Mutating a minibinder against a Holospora phosphatase

The starting design is a helical minibinder of 82 residues that lays its first helix against the phosphorylated carbohydrates phosphatase of Holospora. Every structure and binding effect described here is computed, not measured.

Target sequence: MFSDSLTRWILLDFDNSLMATERLTVPLLIERFNALYKEYITDPLTESCFYAKFHGKTKKSLCEHLSDYFKIHVKYEDLYHEREHMVINVFRKNCVEMANNVIETLTIARQRYKLALVTNSALFRVFSAMRWAKNKRGEELAKLFGTSFFESGNTPKPLPDVYFFAMNELRTLPMQCLAVEDSVTGAKASIGAGITTFGYTGFSSDCQRSSEQLKAVGVKECFEDWEQFLNLI

Starting binder sequence: SARKARRIVELTKFEMFMLVDSVPQDSPSINRLLARYERLLEDVYNRFIREGGKDLDRALREVERLKEEFVRRFEREKRRHQ

The predicted pose of the binder on its target:
């Protein structure tokens, strides 16, 4: 398997790395939370507070942390009632922005690398976002990955488990991989798996702060535009 | 594994949907065809799981057969609307 050891992979986060899903899914969650709990809390949950204190947590962990912070009992069944249906509807109604130049950049990268998608999202969500891509190029994006789509399931980022699962399925090693993440939570997962990790900040509201936070956890370099990624690799 | 079977089923559903979405007119018969094949794909996954998740190759071949059959029926139905 001498030739197989030369194969190189780029393992790509999805949410806010390839498509701007959080711009639609986070406000939806906040609205649901506030609608359920407004009579029991002094001040509503804001987007600013969410990104500062709660971003990147699993569904169960988020319920626990919201409960602690607001001194209430947040029930998983209430917060996430019809959540999957509501997310798909918001993707269809608003359409989902794709990162500029990502298809062109990754098409060039495929000349040297194979591509895989590694995500905390269920794959039906990923494909729904691609289906409702604002630029209508979701199928084109999906084809870049072949069948190499890996969801974390019960072991979500920041645990490295989904990256280990992906590498085992792809029969590759961390030193033969690169990763791209947009969040500290995601970067901790890929770095924890031993993978050289780059940070995409193009969907961030504060690119400088995001870059500093990502580099602080071991991200090698950050970039705001996908075209710049080719210069880093 | 079960995750690989689920991944291929979801990808296949997406590919079938993108074919249907390429038709500019909403067609009840094409939508019914899509819904039927989504159920058939789910049946393949459920059988694979019921049988202990042991014959992935058989499940993947059946998914491929269903996709090919869907494409043929979709193209036939699309032409009836021309």
């Amino acid at each position: 398997m001498f030739s197989d050891s030369l194969t190189r992979w780029i393992l790509l986060d999805f949410d806010n790395s390839l498509m701007a899903t959080e711009r639609l899914t986070v406000p939806l969650l906040i609205e649901r939370f506030n609608a359920l709990y407004k009579e029991y809390i002094t001040d509503p949950l804001t987007e600013s507070c969410f990104y500062a204190k709660f971003h990147g947590k699993t569904k169960k962990s988020l319920c626990e942390h919201l409960s602690d912070y607001f001194k209430i009992h947040v029930k998983y069944e209430d917060l996430y009632h019809e959540r999957e249906h509501m997310v798909i509807n918001v993707f269809r109604k608003n359409c989902v922005e794709m990162a500029n130049n990502v298809i062109e950049t990754l098409t060039i990268a495929r000349q040297r690398y194979k591509l895989a998608l590694v995500t905390n999202s269920a794959l039906f969500r990923v494909f729904s976002a691609m289906r409702w891509a604002k630029n209508k190029r979701g199928e084109e994006l999906a084809k870049l990955f072949g069948t190499s789509f890996f969801e974390s399931g019960n072991t979500p980022k920041p645990l490295p488990d989904v990256y280990f699962f992906a590498m085992n399925e792809l029969r590759t090693l961390p030193m033969q991989c690169l990763a791209v993440e947009d969040s500290v939570t995601g970067a901790k997962a890929s770095i924890g798996a031993g993978i050289t990790t780059f940070g995409y900040t193009g969907f961030s509201s504060d690119c400088q702060r995001s870059s500093e936070q990502l580099k602080a956890v071991g991200v090698k370099e950050c970039f705001e535009d996908w075209e710049q990624f080719l210069n880093l690799i | 594994s079960a995750r690989k079977a689920r991944r291929i089923v979801e990808l296949t559903k997406f590919e079938m949907f993108m074919l249907v979405d390429s038709v500019p007119q909403d067609s009840p018969s094409i939508n019914r065809l899509l819904a039927r094949y989504e159920r058939l794909l789910e049946d393949v996954y459920n059988r694979f799981i019921r049988e202990g998740g042991k014959d992935l190759d058989r499940a993947l071949r059946e998914v491929e057969r269903l996709k090919e059959e869907f494409v043929r029926r979709f193209e036939r139905e699309k032409r009836r609307h021309q």

Residues numbered above 100 belong to the target, and all others named here belong to the binder. Near the start of the helix, Arg3 rests on Phe165. Arg7 lies against Leu123 and Phe149, hydrogen-bonds to the backbone of Thr147 and Phe149, and forms a salt bridge with Glu169. Ile8 and Leu11 touch Thr147, while Glu10 and Leu11 meet Phe127. Further along, Phe14 sits among Phe127, Met130, Arg131, Glu139 and Ala142, Phe17 meets Arg131, and Met18 meets Glu139. Each variant is compared with the parent, the best design so far.

The first variant is Glu10→Ile, and its predicted binding is far weaker than the parent's. Glu10 lies against the target's Phe127 ring, which might seem a good partner for isoleucine, but the variant has no reliable bound position. The glutamate's charge or flexibility may matter, though the contacts cannot say.

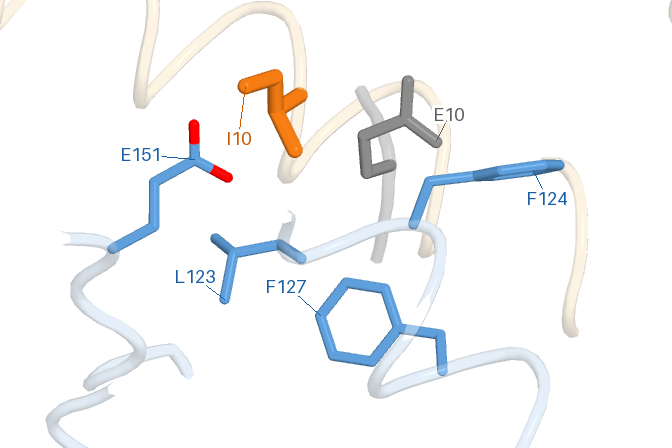
Glu10→Ile is shown with the old side chain gray, the new one orange, and target residues including Phe124 and Phe127 blue. Dashes in these pictures mark polar contacts in a single prediction; the text counts only contacts that most of the models share.

For Phe14→Leu, the computed effect on binding is strongly unfavorable. Leucine still reaches Met130, Arg131 and Glu139 but loses Phe127 and Ala142, and Leu11 leaves Thr147. Asp21 gains a salt bridge to Lys136, while Glu15 comes against the like-charged Glu139. Poorer packing and repulsion plausibly share the blame.

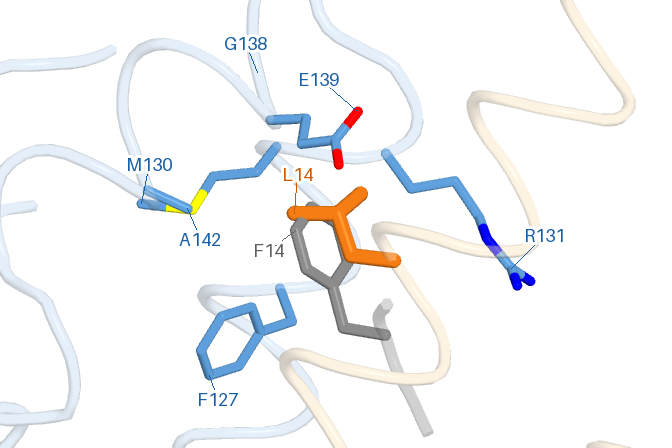
Phe14→Leu is shown among target residues Phe127, Met130, Arg131 and Glu139.

With Phe14→Gln in place, the binder is predicted to hold the target about as before. Glutamine keeps only Phe127, and Arg7 loses its packing and salt bridge. However, Arg3 gains a hydrogen bond to Thr155, and Lys4 reaches Phe165 and pairs with Glu169. These new contacts may offset the losses.

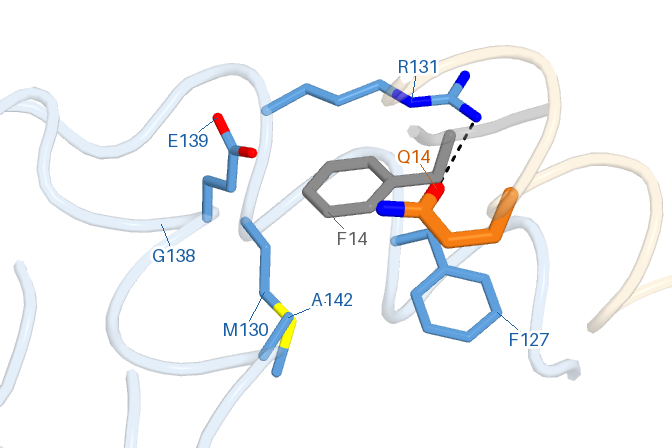
Phe14→Gln is shown with the target's Phe127, Met130 and Ala142.

Modeling suggests that Phe14→Lys greatly loosens binding. No dependable placement emerges, even though the target's Glu139 might offer a partner. A likely reason is the cost of taking a charged group out of water and into a partly nonpolar site.

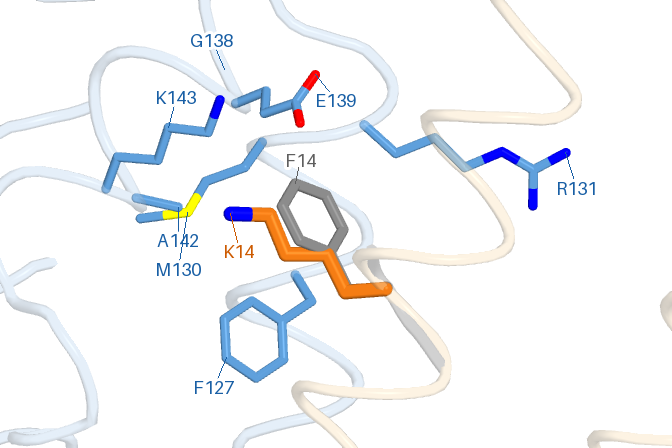
Phe14→Lys is overlaid on the parent's pose near target residues Phe127, Arg131 and Glu139.

If we introduce Arg3→Met, we can expect roughly steady binding. Methionine keeps the contact with Phe165 and adds Glu151, while Glu10 picks up Leu123. A long, flexible chain apparently serves here even without a charge.

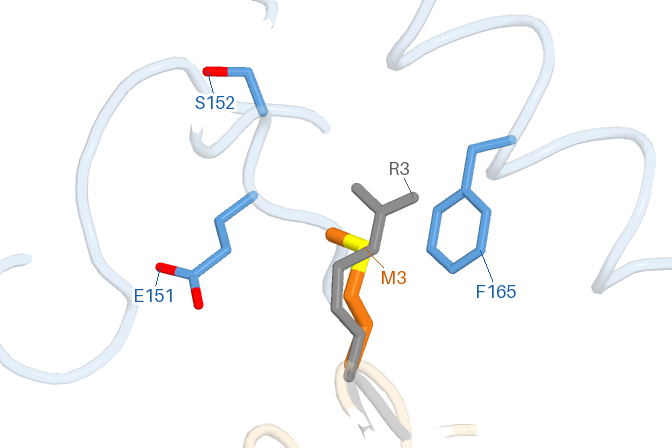
Arg3→Met is shown beside target residues Glu151, Ser152 and Phe165.

The Leu11→Phe mutation seems to hurt predicted binding. The ring keeps Thr147 and reaches Gly146 and Phe149, but gives up Phe127. It probably fits this space less well than leucine, despite touching new neighbors.

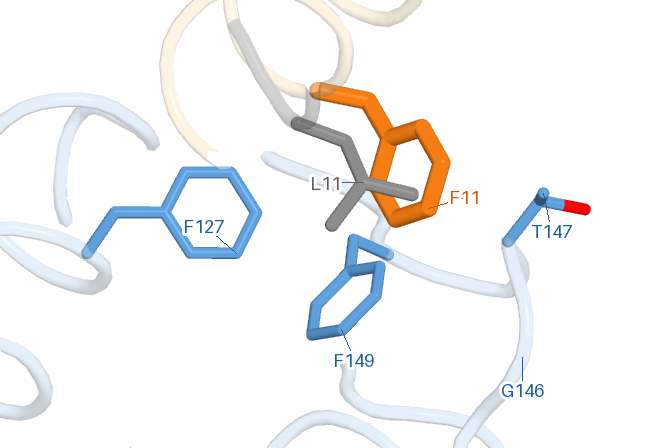
Leu11→Phe is shown with the target's Phe127, Gly146, Thr147 and Phe149.

Next is Arg73→Glu, whose predicted binding is stronger than the parent's. Position 73 lies on the binder's third helix, and neither side chain makes lasting contact with the target, so the contacts do not explain the gain. This variant becomes the parent.

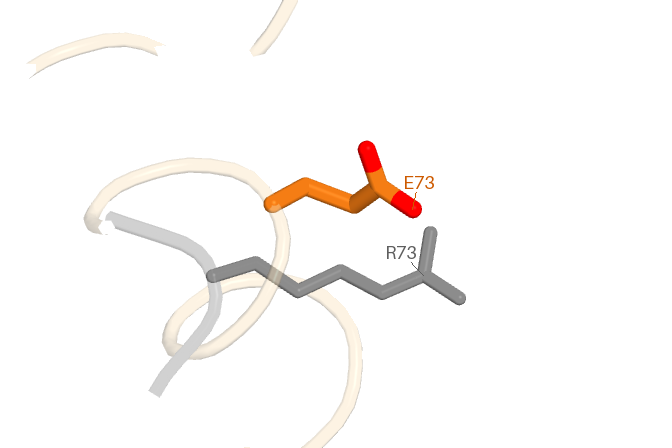
Arg73→Glu is shown with no target residue close enough to draw.

The computed effect of Arg3→Trp on binding is unfavorable. In the current parent, Arg3 hydrogen-bonds to the backbone of Glu151 and Ser152 besides resting on Phe165. Tryptophan lies against Phe150, Phe165 and Glu169, and Lys4 pairs with Glu169, but the backbone bonds disappear. Since methionine is tolerated in the earlier parent, the rigid bulk of the ring may matter as much as the lost bonds.

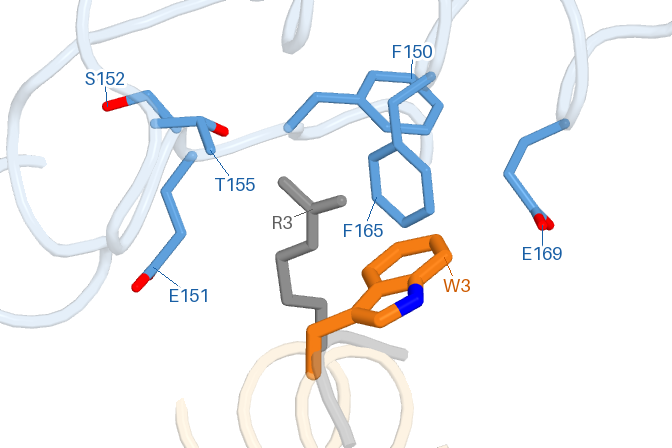
Arg3→Trp is shown near target residues Phe150, Glu151, Ser152, Phe165 and Glu169.

Once Phe17→Gln is made, the binder is predicted to grip the target more tightly. Glutamine gives up the contact with Trp132 but stays against Arg131, which now also touches Met18 and forms a salt bridge with Asp21. The slimmer polar side chain may let this target arginine settle against the helix. The mutation is carried forward.

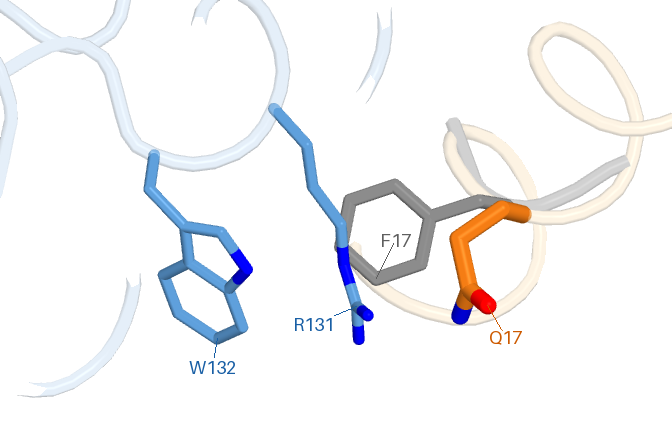
Phe17→Gln is shown beside the target's Arg131 and Trp132.

The modeled complex suggests that Met18→Glu loosens binding. Methionine lies against both Arg131 and Glu139, whereas glutamate loses Arg131 and sets a negative charge beside Glu139. These costs probably outweigh a new contact between Leu11 and Phe149.

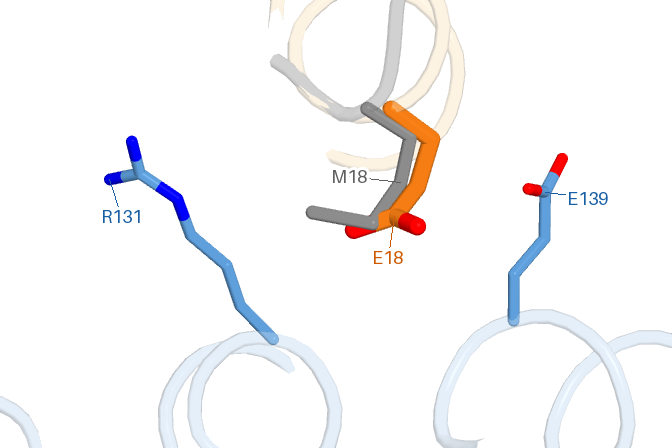
Met18→Glu is shown with target residues Arg131 and Glu139.

If we introduce Lys4→Tyr, the prediction is essentially unchanged binding. Lysine only grazes Glu169, and tyrosine merely brushes Thr147 and Glu169. Neither seems engaged enough to matter in this parent.

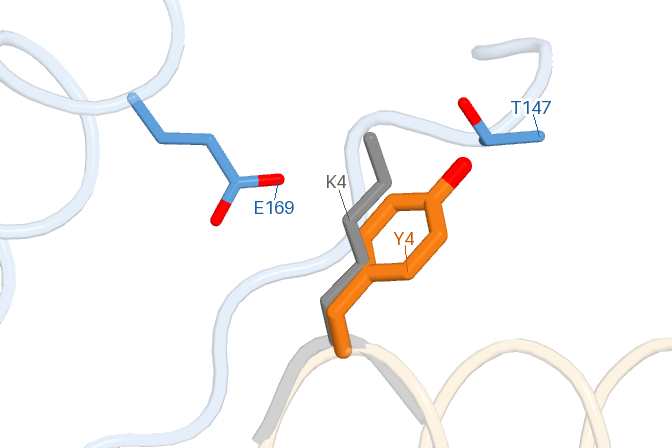
Lys4→Tyr is shown near the target's Thr147 and Glu169.

The Asp21→Gln mutation seems to do little to predicted binding. The salt bridge with Arg131 becomes a hydrogen bond and a contact with Trp132 appears, while Arg7 loses its bond to the Thr147 backbone. The exchange looks even, and the parent keeps aspartate.

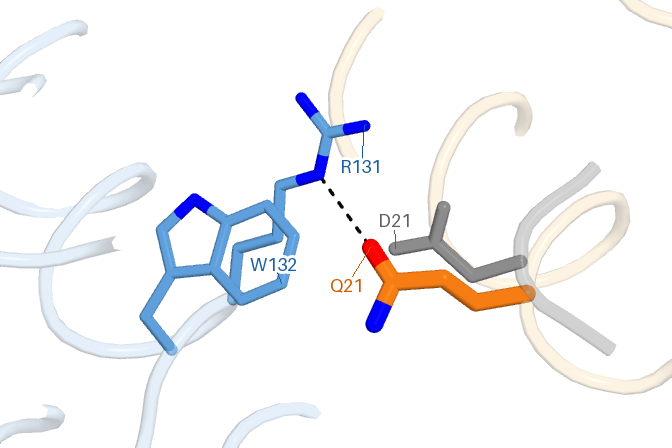
Asp21→Gln is shown beside target residues Arg131 and Trp132.

For the Gln25→Gly variant, computed binding is on par with the parent's. Neither residue at this binder loop position engages the target consistently. Arg7 loses its hydrogen bond to the Phe149 backbone, with no evident cost.

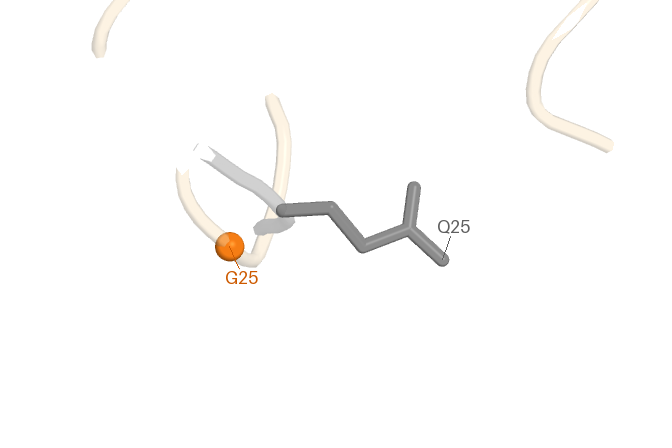
Gln25→Gly is shown with no target residue within drawing range.

Leu11→Phe, now in the parent carrying Phe17→Gln/Arg73→Glu, has an unfavorable predicted effect. This time the ring touches Phe127 and Phe149 but loses Thr147, and Arg7 loses its bond to the Phe149 backbone. In neither parent does phenylalanine hold Phe127 and Thr147 together as leucine does, which suggests a mismatch of shape.

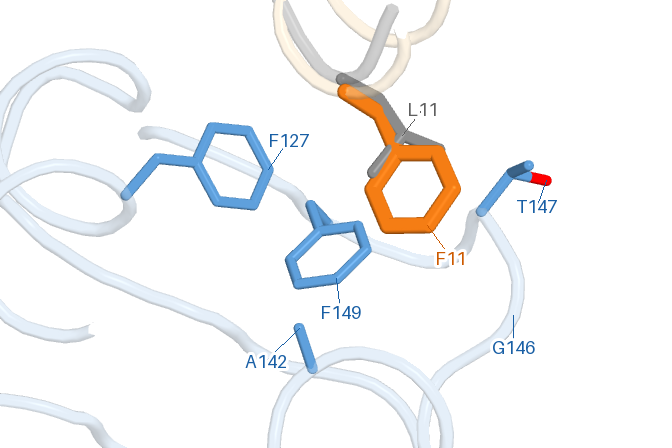
Leu11→Phe is shown among target residues Phe127, Ala142, Thr147 and Phe149.

With Phe14→Asp, the binder is expected to hold the target far more loosely, and no trustworthy bound arrangement is found. Aspartate is much shorter than phenylalanine and would put a charge near Met130, Ala142 and the like-charged Glu139. Given the lysine and glutamine results, this site appears to tolerate a neutral amide much better than either charge.

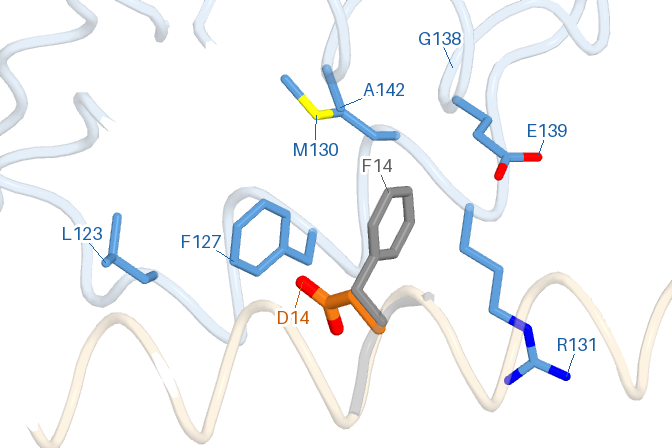
Phe14→Asp is overlaid on the parent's pose near the target's Phe127, Met130, Glu139 and Ala142.

The model indicates that Leu11→Thr weakens binding. Threonine touches Phe127 and Phe149 but not Thr147, which also loses Ile8. The hydrogen bonds from Arg3 to the Glu151 backbone and from Arg7 to the Phe149 backbone go as well. With both larger and smaller replacements faring worse, leucine seems well sized to seat the helix.

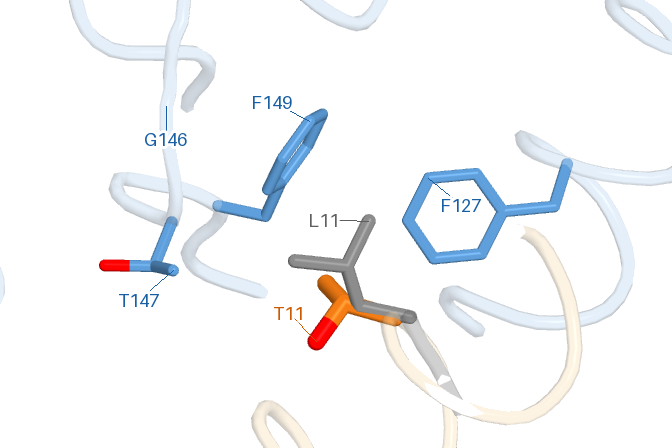
Leu11→Thr is shown with target residues Phe127, Thr147 and Phe149.

If we introduce Arg7→Met, we can expect tighter binding. The arginine's backbone hydrogen bonds and its salt bridge to Glu169 vanish, and methionine nestles against Leu123, Thr147 and Phe149. Leu11 gains Phe149, while Ile8 leaves Thr147. On this largely nonpolar patch, arginine's polar bonds may not repay the cost of stripping water from its charge. The mutation is kept.

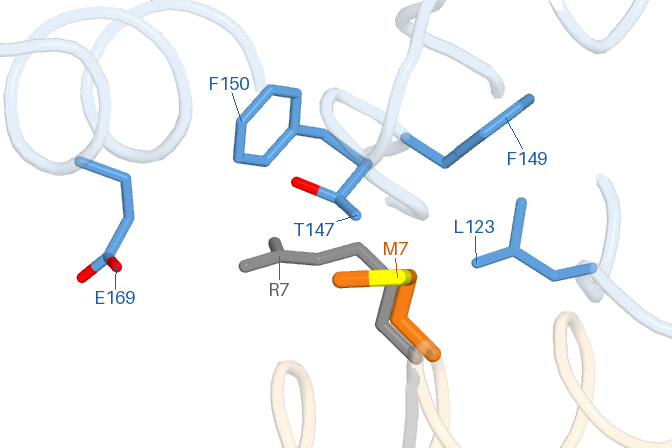
Arg7→Met is shown among the target's Leu123, Thr147, Phe149 and Glu169.

The best design overall is Arg7→Met/Phe17→Gln/Arg73→Glu. Its predicted binding is far better than that of the starting design, and its interface is modeled with confidence.

Final binder sequence: SARKARMIVELTKFEMQMLVDSVPQDSPSINRLLARYERLLEDVYNRFIREGGKDLDRALREVERLKEEFVREFEREKRRHQ

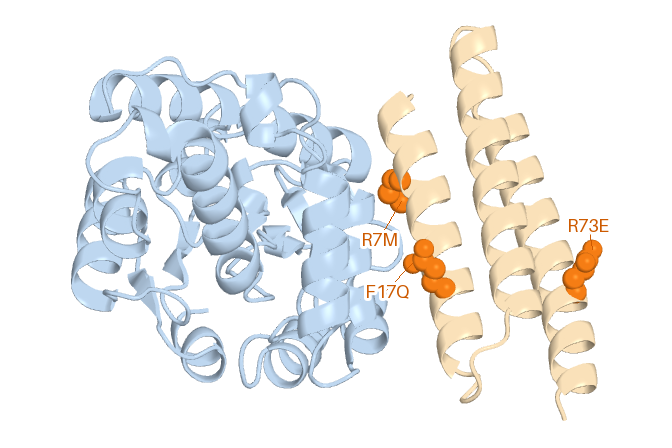
The final complex is shown with the target pale blue, the binder pale orange, and the side chains changed by Arg7→Met/Phe17→Gln/Arg73→Glu as orange spheres.

Against this target, the predictions favor a helix with a nonpolar center: methionine at position 7 against Leu123, Thr147 and Phe149, leucine at 11 spanning Phe127, Thr147 and Phe149, and phenylalanine at 14 among Phe127, Met130 and Ala142. Glutamine is tolerated at 14, with contacts shifting elsewhere. Around this center they favor a long, flexible side chain at 3 on Phe165, glutamate at 10 beside Phe124 and Phe127, and Gln17, Met18 and either aspartate or glutamine at 21 gathered around the target's Arg131. Glu73 is also favored, for reasons the interface does not reveal. The predictions disfavor lysine, aspartate or leucine at 14 and isoleucine at 10 most strongly, followed by phenylalanine or threonine at 11, tryptophan at 3, and a negative charge at 18 facing the target's Glu139.